A binder for this site on the Cellulomonas flagellar protein FlbD had to cover exposed hydrophobic side chains while accommodating the charges and backbone polar groups among them. Burying the former is generally favorable, but polar groups stripped of water need new partners. All structures and binding outcomes here came from computation rather than measurement.

Target sequence: MIVVTRLTGDRFGINSDLIQRVESAPDTIVTLVDGTKYIVAEPLVEIISLIDERAAQVLARSQELRSTARLMAVPDRDDDERIEPPLPLRPRSV

Starting 93-residue minibinder: SMSMKEAFEKYEGYFRSHLLKFAPDKPKLVLDFMRRVRKLASKDTEESRLEIIDLVIDMIEEYGPGNPKLSGILREMKYSMPEPGKYEFPPAQ

This is the structural model for those sequences.
Amino acid sequence: MIVVTRLTGDRFGINSDLIQRVESAPDTIVTLVDGTKYIVAEPLVEIISLIDERAAQVLARSQELRSTARLMAVPDRDDDERIEPPLPLRPRSV
Amino acid sequence: SMSMKEAFEKYEGYFRSHLLKFAPDKPKLVLDFMRRVRKLASKDTEESRLEIIDLVIDMIEEYGPGNPKLSGILREMKYSMPEPGKYEFPPAQ
Repeated sequence: MIVVTRLTGDRFGINSDLIQRVESAPDTIVTLVDGTKYIVAEPLVEIISLIDERAAQVLARSQELRSTARLMAVPDRDDDERIEPPLPLRPRSV
Repeated sequence: SMSMKEAFEKYEGYFRSHLLKFAPDKPKLVLDFMRRVRKLASKDTEESRLEIIDLVIDMIEEYGPGNPKLSGILREMKYSMPEPGKYEFPPAQ
């Protein structure tokens, strides 16, 4: 989730993993993969920065959780026995 | 997709309440504006949609300067007219 601002000043959350496109026209328009459009007050470059920062946080958290699980489990197996890709493991909101 | 009439009915209370909140000294203006928009939205034609956009632009130009919240809600209305029901307006917290 990233926190963004309506043109009225109210704040709300968008699931950044569902963002398909961000454009300026002249206010910033965020289009989700399902075609839903939100109009936000932040400039386009700020929205891109929020998305990038959120992606970095998720990656860092995923690496931290994998390191913790490895320590707690005491290795009976190599790390490459994990079936899933290295993508973040946390569920995404809609 | 949603008709203009359906989209307006979905968001009419939202727009009216915000307009009254952001222009509290002009309740008659807001109610007359909303009544005109409702009448045009019920026609559900491209011509009536363009007339609503013109009314909203007139409101922005005349009453928006110096009132960024009023300008903001009016711009949200303006963006919603080209493709009715395509924009979402999350409720205020």

In the starting model, the binder's fourth helix lay against two target loops, one carrying Leu7 and Thr8, the other Asp27. Its first helix reached target Arg6 and Thr8, and its C-terminal loop ran along the target strand containing Lys37, Tyr38 and Ile39. Each candidate was made by mutating the working design, the best binder so far, and was compared with it.

## Candidate 1

His18Trp, Glu76Gln and Ala92Asn together were expected to hurt binding severely. Binder Glu76 had formed a salt bridge with target Arg6 and rested against target Leu7, whereas the other two residues only grazed the surface. Losing the charge may have mattered, but the mutations were not separated, and the mutant could not be placed reliably.

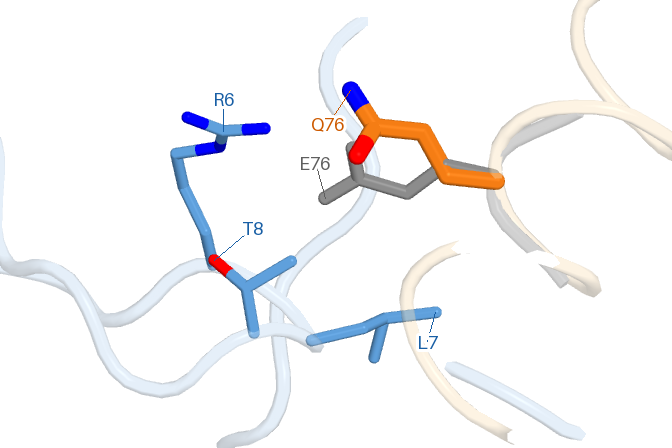
Glu76Gln is overlaid on the earlier pose, with the old side chain gray, the new one orange, and target Arg6, Leu7 and Thr8 blue. In every panel, a dashed line is a polar contact in that particular model; the text counts only contacts that most of the models share.

## Candidate 2

Glu76Leu with Gln93Lys was predicted to hurt. Leucine could in principle pack against target Leu7, but could not pair with target Arg6. Binder Gln93 had only brushed target Arg11, making position 76 the likelier cause, although no dependable complex emerged.

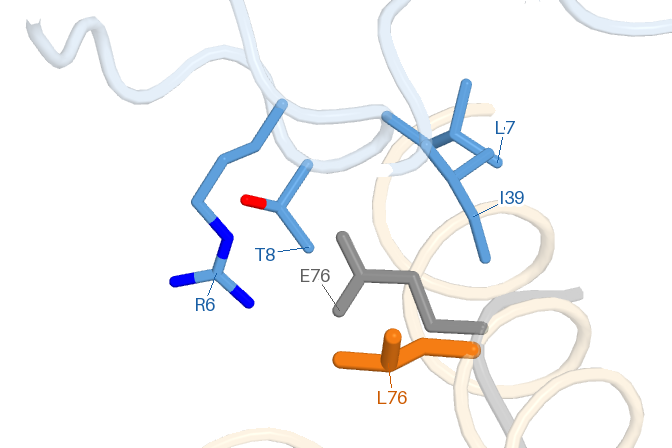
Glu76Leu is superimposed on the earlier pose near target Arg6, Leu7 and Ile39.

## Candidate 3

Combining Tyr14Phe, Glu76Ile and Tyr79Phe was expected to hurt greatly. Binder Tyr14 had hydrogen-bonded to target Arg6, and binder Tyr79 to target Asp27 and the backbone of target Ala25. Both hydroxyls disappeared along with the Glu76 carboxylate, perhaps explaining why the binder no longer found a clear orientation.

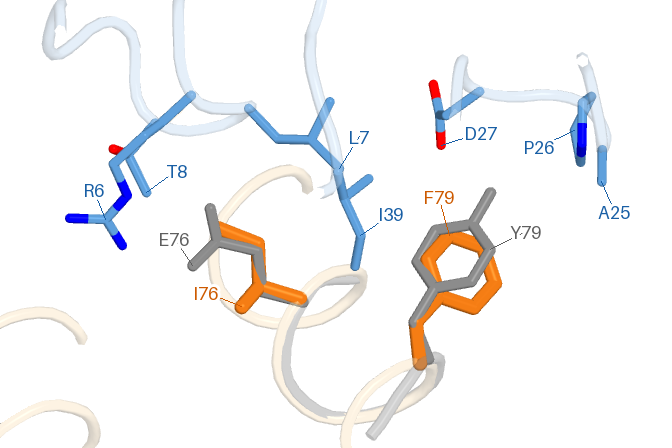
Tyr79Phe and Glu76Ile are laid onto the earlier pose beside target Arg6, Ala25 and Asp27.

## Candidate 4

Gly72Ser, Ile73Glu and Ala92Met hurt predicted binding badly. Binder Ile73 had leaned on target Thr8, while Gly72 and Ala92 made only marginal contact. Partly burying a carboxylate at position 73 could be costly, but the new arrangement was too uncertain to show this.

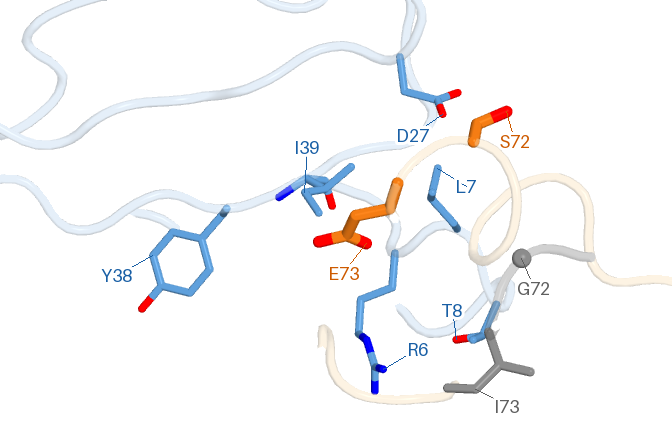
Ile73Glu and Gly72Ser are overlaid on the earlier pose near target Leu7 and Thr8.

## Candidate 5

Phe22Leu alone was expected to hurt. The binder's ring had covered target Thr8, and its replacement left no trustworthy pose. Since leucine is also hydrophobic, the ring's size or flat shape probably mattered.

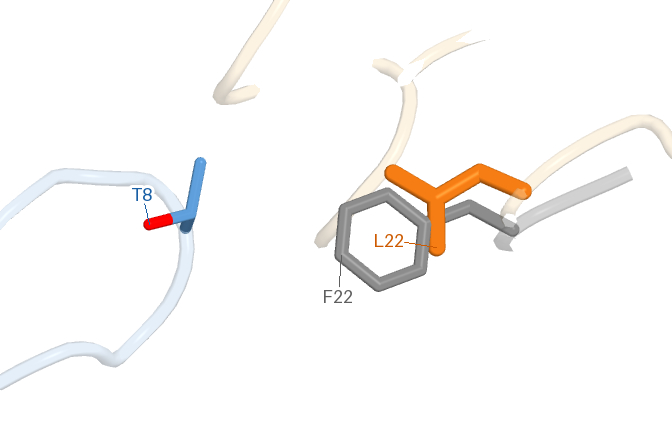
Phe22Leu is shown beside target Thr8.

## Candidate 6

Gly72Asp hurt in the prediction. The glycine had just reached target Leu7 and Thr8. Aspartate would add bulk and charge beside a nonpolar side chain, a plausible penalty, though the mutant's placement was unresolved.

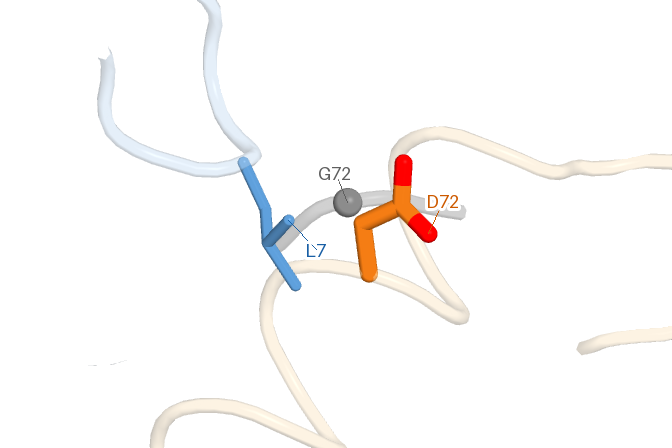
Gly72Asp appears next to target Leu7.

## Candidate 7

Arg75Gln was predicted to hurt. Arginine had both packed against target Leu7 and formed a salt bridge with target Asp27. The shorter, neutral glutamine presumably could not fill both roles, and no reliable complex was obtained. The starting sequence remained the working design.

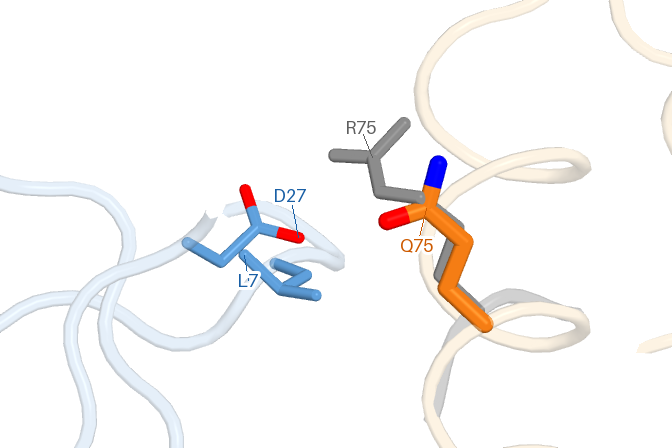
Arg75Gln is superimposed on the earlier pose with target Leu7 and Asp27.

## Candidate 8

Ser42Ala was expected to help, and it entered the working design. Neither residue, in the binder's second helix, touched the target consistently, and binder Tyr79 lost its hydrogen bond to the backbone of target Ala25. The contacts did not explain the gain, though alanine's preference for helices may have contributed.

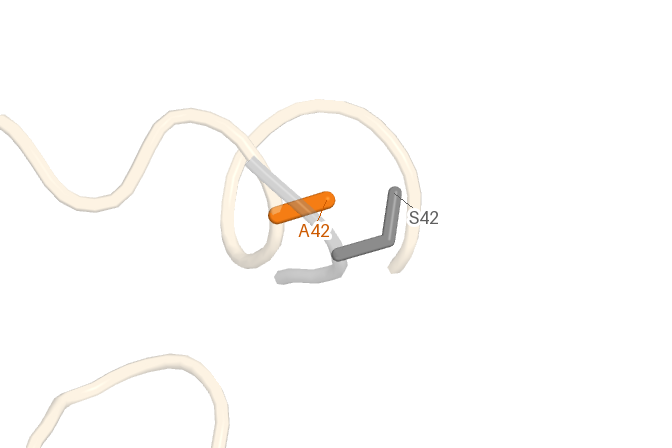
Ser42Ala is shown with no target residue close enough to draw.

## Candidate 9

Glu62Lys, Pro82Glu and Glu88Asp together helped predicted binding and were carried forward. Only position 88, in the binder's terminal loop, made steady contact. Aspartate preserved the packing against target Thr36 and Tyr38 and the backbone pairing with target Lys37, and added a hydrogen bond to that residue's backbone. Binder Phe89 gained contact with target Ile39, while binder Lys86 lost backbone pairing, and Tyr87 packing, with target Lys37. The shorter side chain may have suited the strand, but its contribution was not isolated.

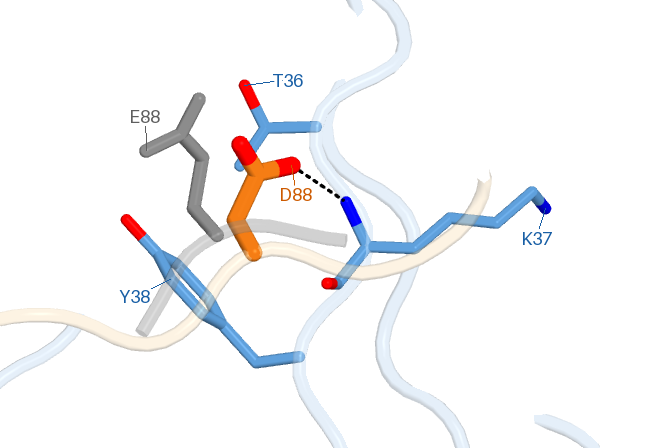
Glu88Asp lies alongside target Thr36, Lys37 and Tyr38.

## Candidate 10

Ile73Arg, Lys86Met and Tyr87Ile were expected to hurt substantially. Binder Arg73 still touched target Thr8, and binder Met86 met target Gly35 and paired with the backbone of target Lys37. However, isoleucine at 87 contacted target Lys37 and Ile39 without reaching target Ile29 as tyrosine had, and binder Phe22 left target Thr8. The lost packing may have outweighed the new contacts.

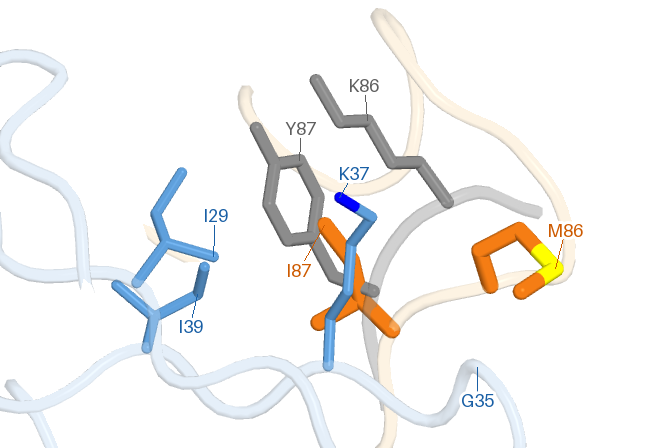
Tyr87Ile and Lys86Met are shown with target Ile29, Gly35, Lys37 and Ile39.

## Candidate 11

Pro91Glu left predicted binding essentially unchanged and was not kept. This loop proline had merely skimmed target Arg6, and glutamate made no lasting contact, so little was exchanged at the interface.

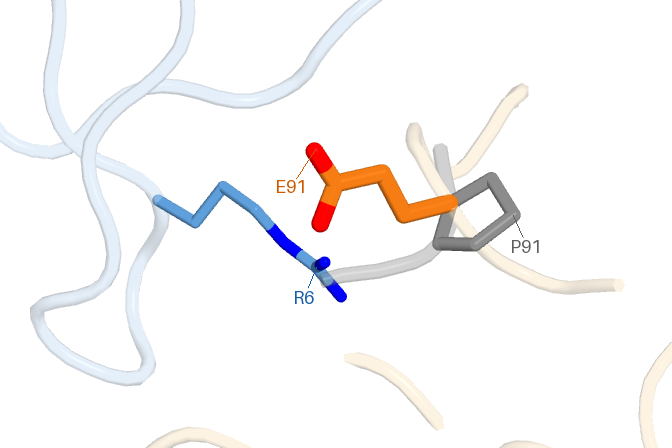
Pro91Glu is drawn with target Arg6.

## Candidate 12

Lys43Glu, Asp88Lys and Pro91Glu were predicted to help, giving a new working design. This time binder Glu91 formed a salt bridge with target Arg6, despite lying near the like-charged target Asp10. Binder Lys88 kept the packing and backbone pairing but lacked aspartate's extra hydrogen bond, and position 43 had no steady contact.

Target Lys37 also gained a salt bridge with binder Glu83 and backbone pairing with binder Lys86, while binder Tyr79 traded contact with target Leu7 for target Ile29. Because Pro91Glu alone had been neutral, the benefit apparently required at least one of the other mutations.

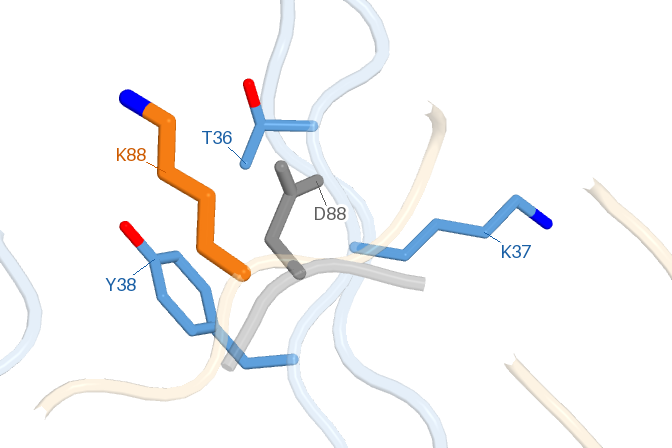
Asp88Lys appears beside target Thr36, Lys37 and Tyr38.

## Candidate 13

Gly72Tyr was expected to hurt severely. The ring packed against target Leu7, and binder Pro90 met target Arg6, but binder Phe22 lost target Thr8 and the Glu91 salt bridge disappeared. Together with the aspartate result, this suggested that larger side chains at position 72 disturbed the surrounding fit.

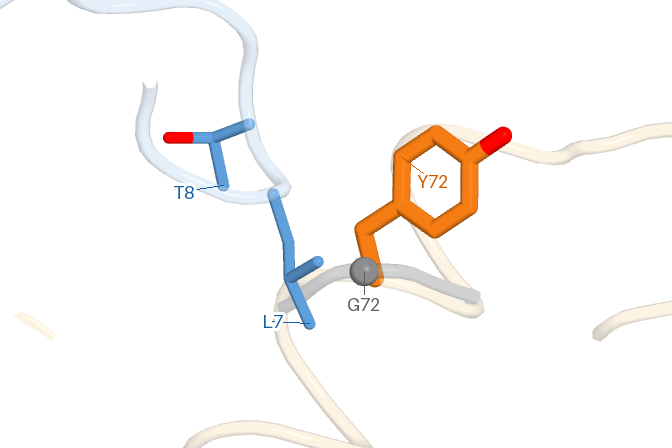
Gly72Tyr is shown with target Leu7 and Thr8.

## Candidate 14

Leu50Glu with Lys88Asp was expected to help, and both mutations were retained. Position 50, in the third helix, made no steady contact. The restored aspartate kept the backbone pairing with target Lys37 and the packing against target Tyr38. It no longer packed against target Thr36, but hydrogen-bonded to target Tyr38 and, through its backbone, to target Arg6.

Binder His18 and Lys69 settled against target Thr8. Target Arg6 gained contact with binder Pro90 while losing its interactions with binder Tyr14 and its salt bridge to Glu76. Since opposite swaps at 88 had each appeared in an improved candidate, their effects probably depended on the accompanying mutations.

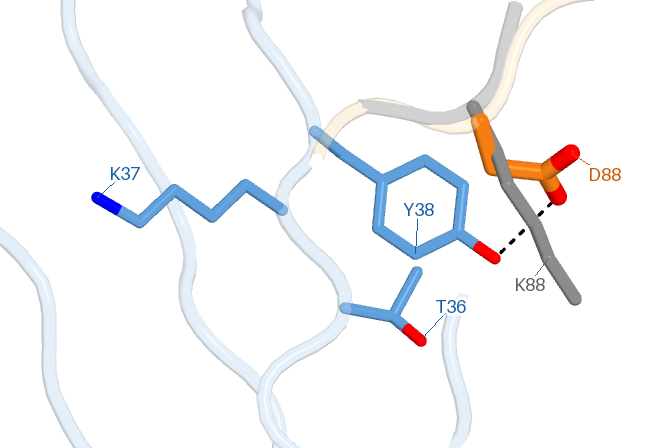
Lys88Asp is drawn near target Thr36, Lys37 and Tyr38.

## Candidate 15

Tyr87Asp hurt the modelled binding greatly. Tyrosine had spanned target Ile29, Lys37 and Ile39, a largely nonpolar patch that a short, charged side chain would cover poorly. The mutant had no convincing pose, suggesting that the ring had anchored the loop.

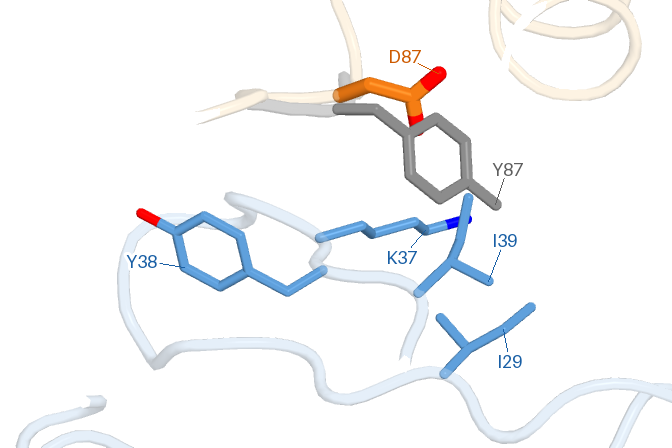
Tyr87Asp appears with target Ile29, Lys37, Tyr38 and Ile39.

## Candidate 16

Together, Arg75His, Glu76Lys and Tyr87Ala were predicted to hurt badly. They removed the arginine paired with target Asp27, reversed the charge of a residue hydrogen-bonded to the backbone of target Leu7, and deleted the ring covering target Ile29 and Ile39. Any of these could have contributed, and the resulting geometry was uncertain.

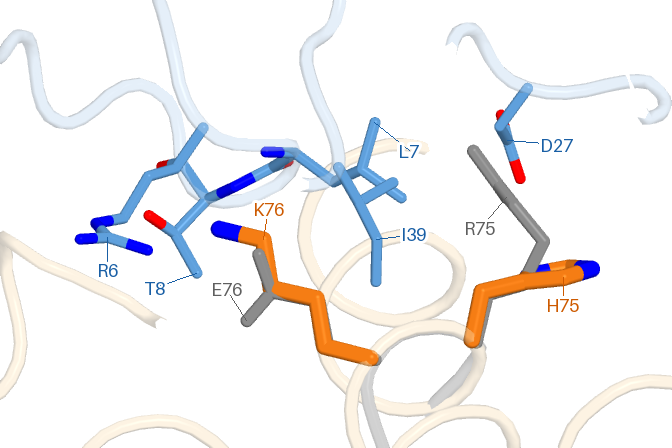
Arg75His and Glu76Lys are overlaid on the earlier pose near target Arg6, Leu7 and Asp27.

## Candidate 17

Glu76Gln, Tyr79Arg and Phe89Leu were expected to make little difference and were not adopted. Binder Gln76 touched target Ile39 instead of Leu7. Binder Arg79 kept target Ile39, lost target Asp27 and Ile29, and hydrogen-bonded to the backbone of target Ala25. Binder Leu89 left target Ile39 and only brushed Arg6, while binder Tyr87 gained target Tyr38. These exchanges seemed to balance, so the charge at 76 was not indispensable in this setting.

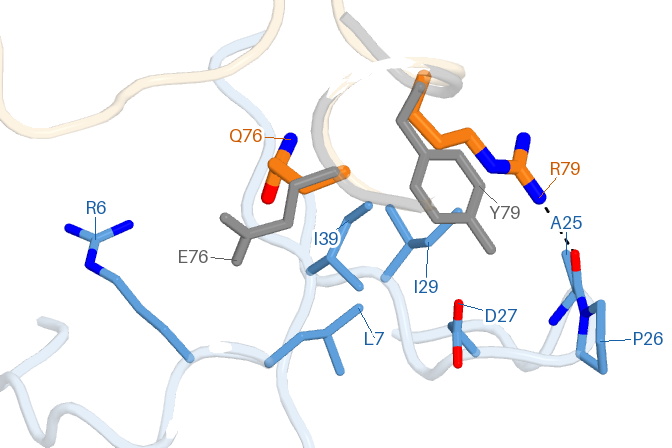
Tyr79Arg and Glu76Gln are shown among target Leu7, Ala25, Asp27 and Ile39.

## Candidate 18

Ile57Asp, Glu61Lys and Ser80Leu were expected to hurt considerably. None of these positions contacted the target steadily, before or after. Binder Tyr14 and Glu76 regained target Arg6, but binder His18 and Lys69 left target Thr8, and Glu83 lost its salt bridge to target Lys37. The effect was presumably indirect, perhaps because aspartate at 57 destabilized the third helix.

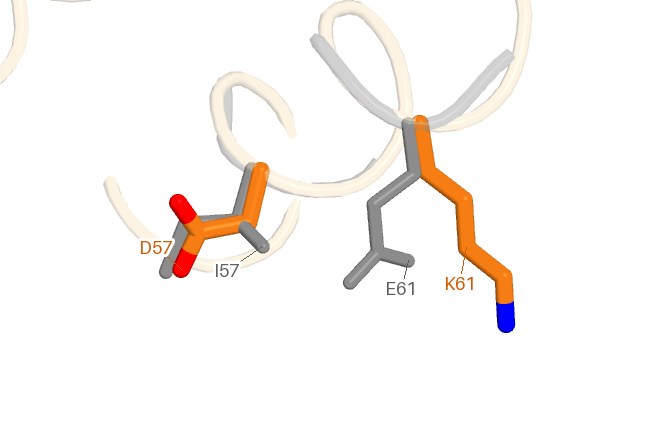
Ile57Asp and Glu61Lys are shown with the old binder laid onto the new pose and no target residue close enough to draw.

## What the predictions favored

Candidate 14 was the best design overall, with a confidently modelled interface and far better predicted binding than the start. It carried Ser42Ala, Lys43Glu, Leu50Glu, Glu62Lys, Pro82Glu, Glu88Asp and Pro91Glu.

Final sequence: SMSMKEAFEKYEGYFRSHLLKFAPDKPKLVLDFMRRVRKLAAEDTEESREEIIDLVIDMIEKYGPGNPKLSGILREMKYSMEEPGKYDFPEAQ

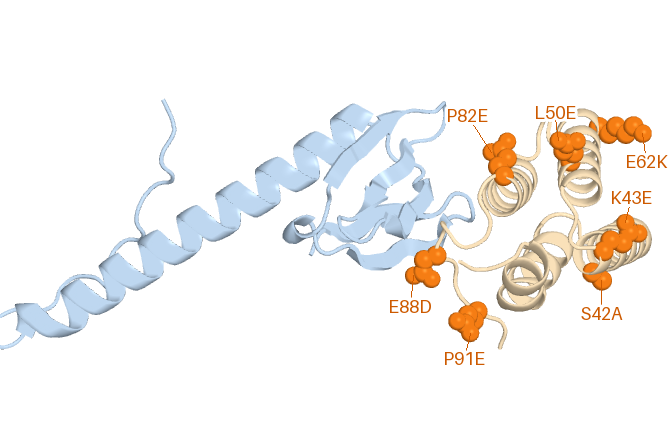
The final complex shows the target in pale blue, the binder in pale orange, and side chains differing from the start as orange spheres.

Along the target strand, the predictions favored a binder loop that paired its backbone with target Lys37 through positions 86 and 88, and laid a large aromatic side chain, Tyr87, over target Ile29 and Ile39. Position 88 tolerated either charge, with aspartate in the best design, and acidic binder Glu83 complemented target Lys37.

Around target Leu7 and Thr8, the favored binder had an aromatic residue at 22, glycine at 72 and arginine at 75, the last reaching target Asp27. Less certainly, since they were changed only in combinations, it had a hydrophobic residue at 73 and side chains capable of both packing and hydrogen bonding at 76 and 79. The predictions argued against adding bulk at 72, charging 73, neutralizing 75, making 76 nonpolar, or giving up the rings at 22 and 87.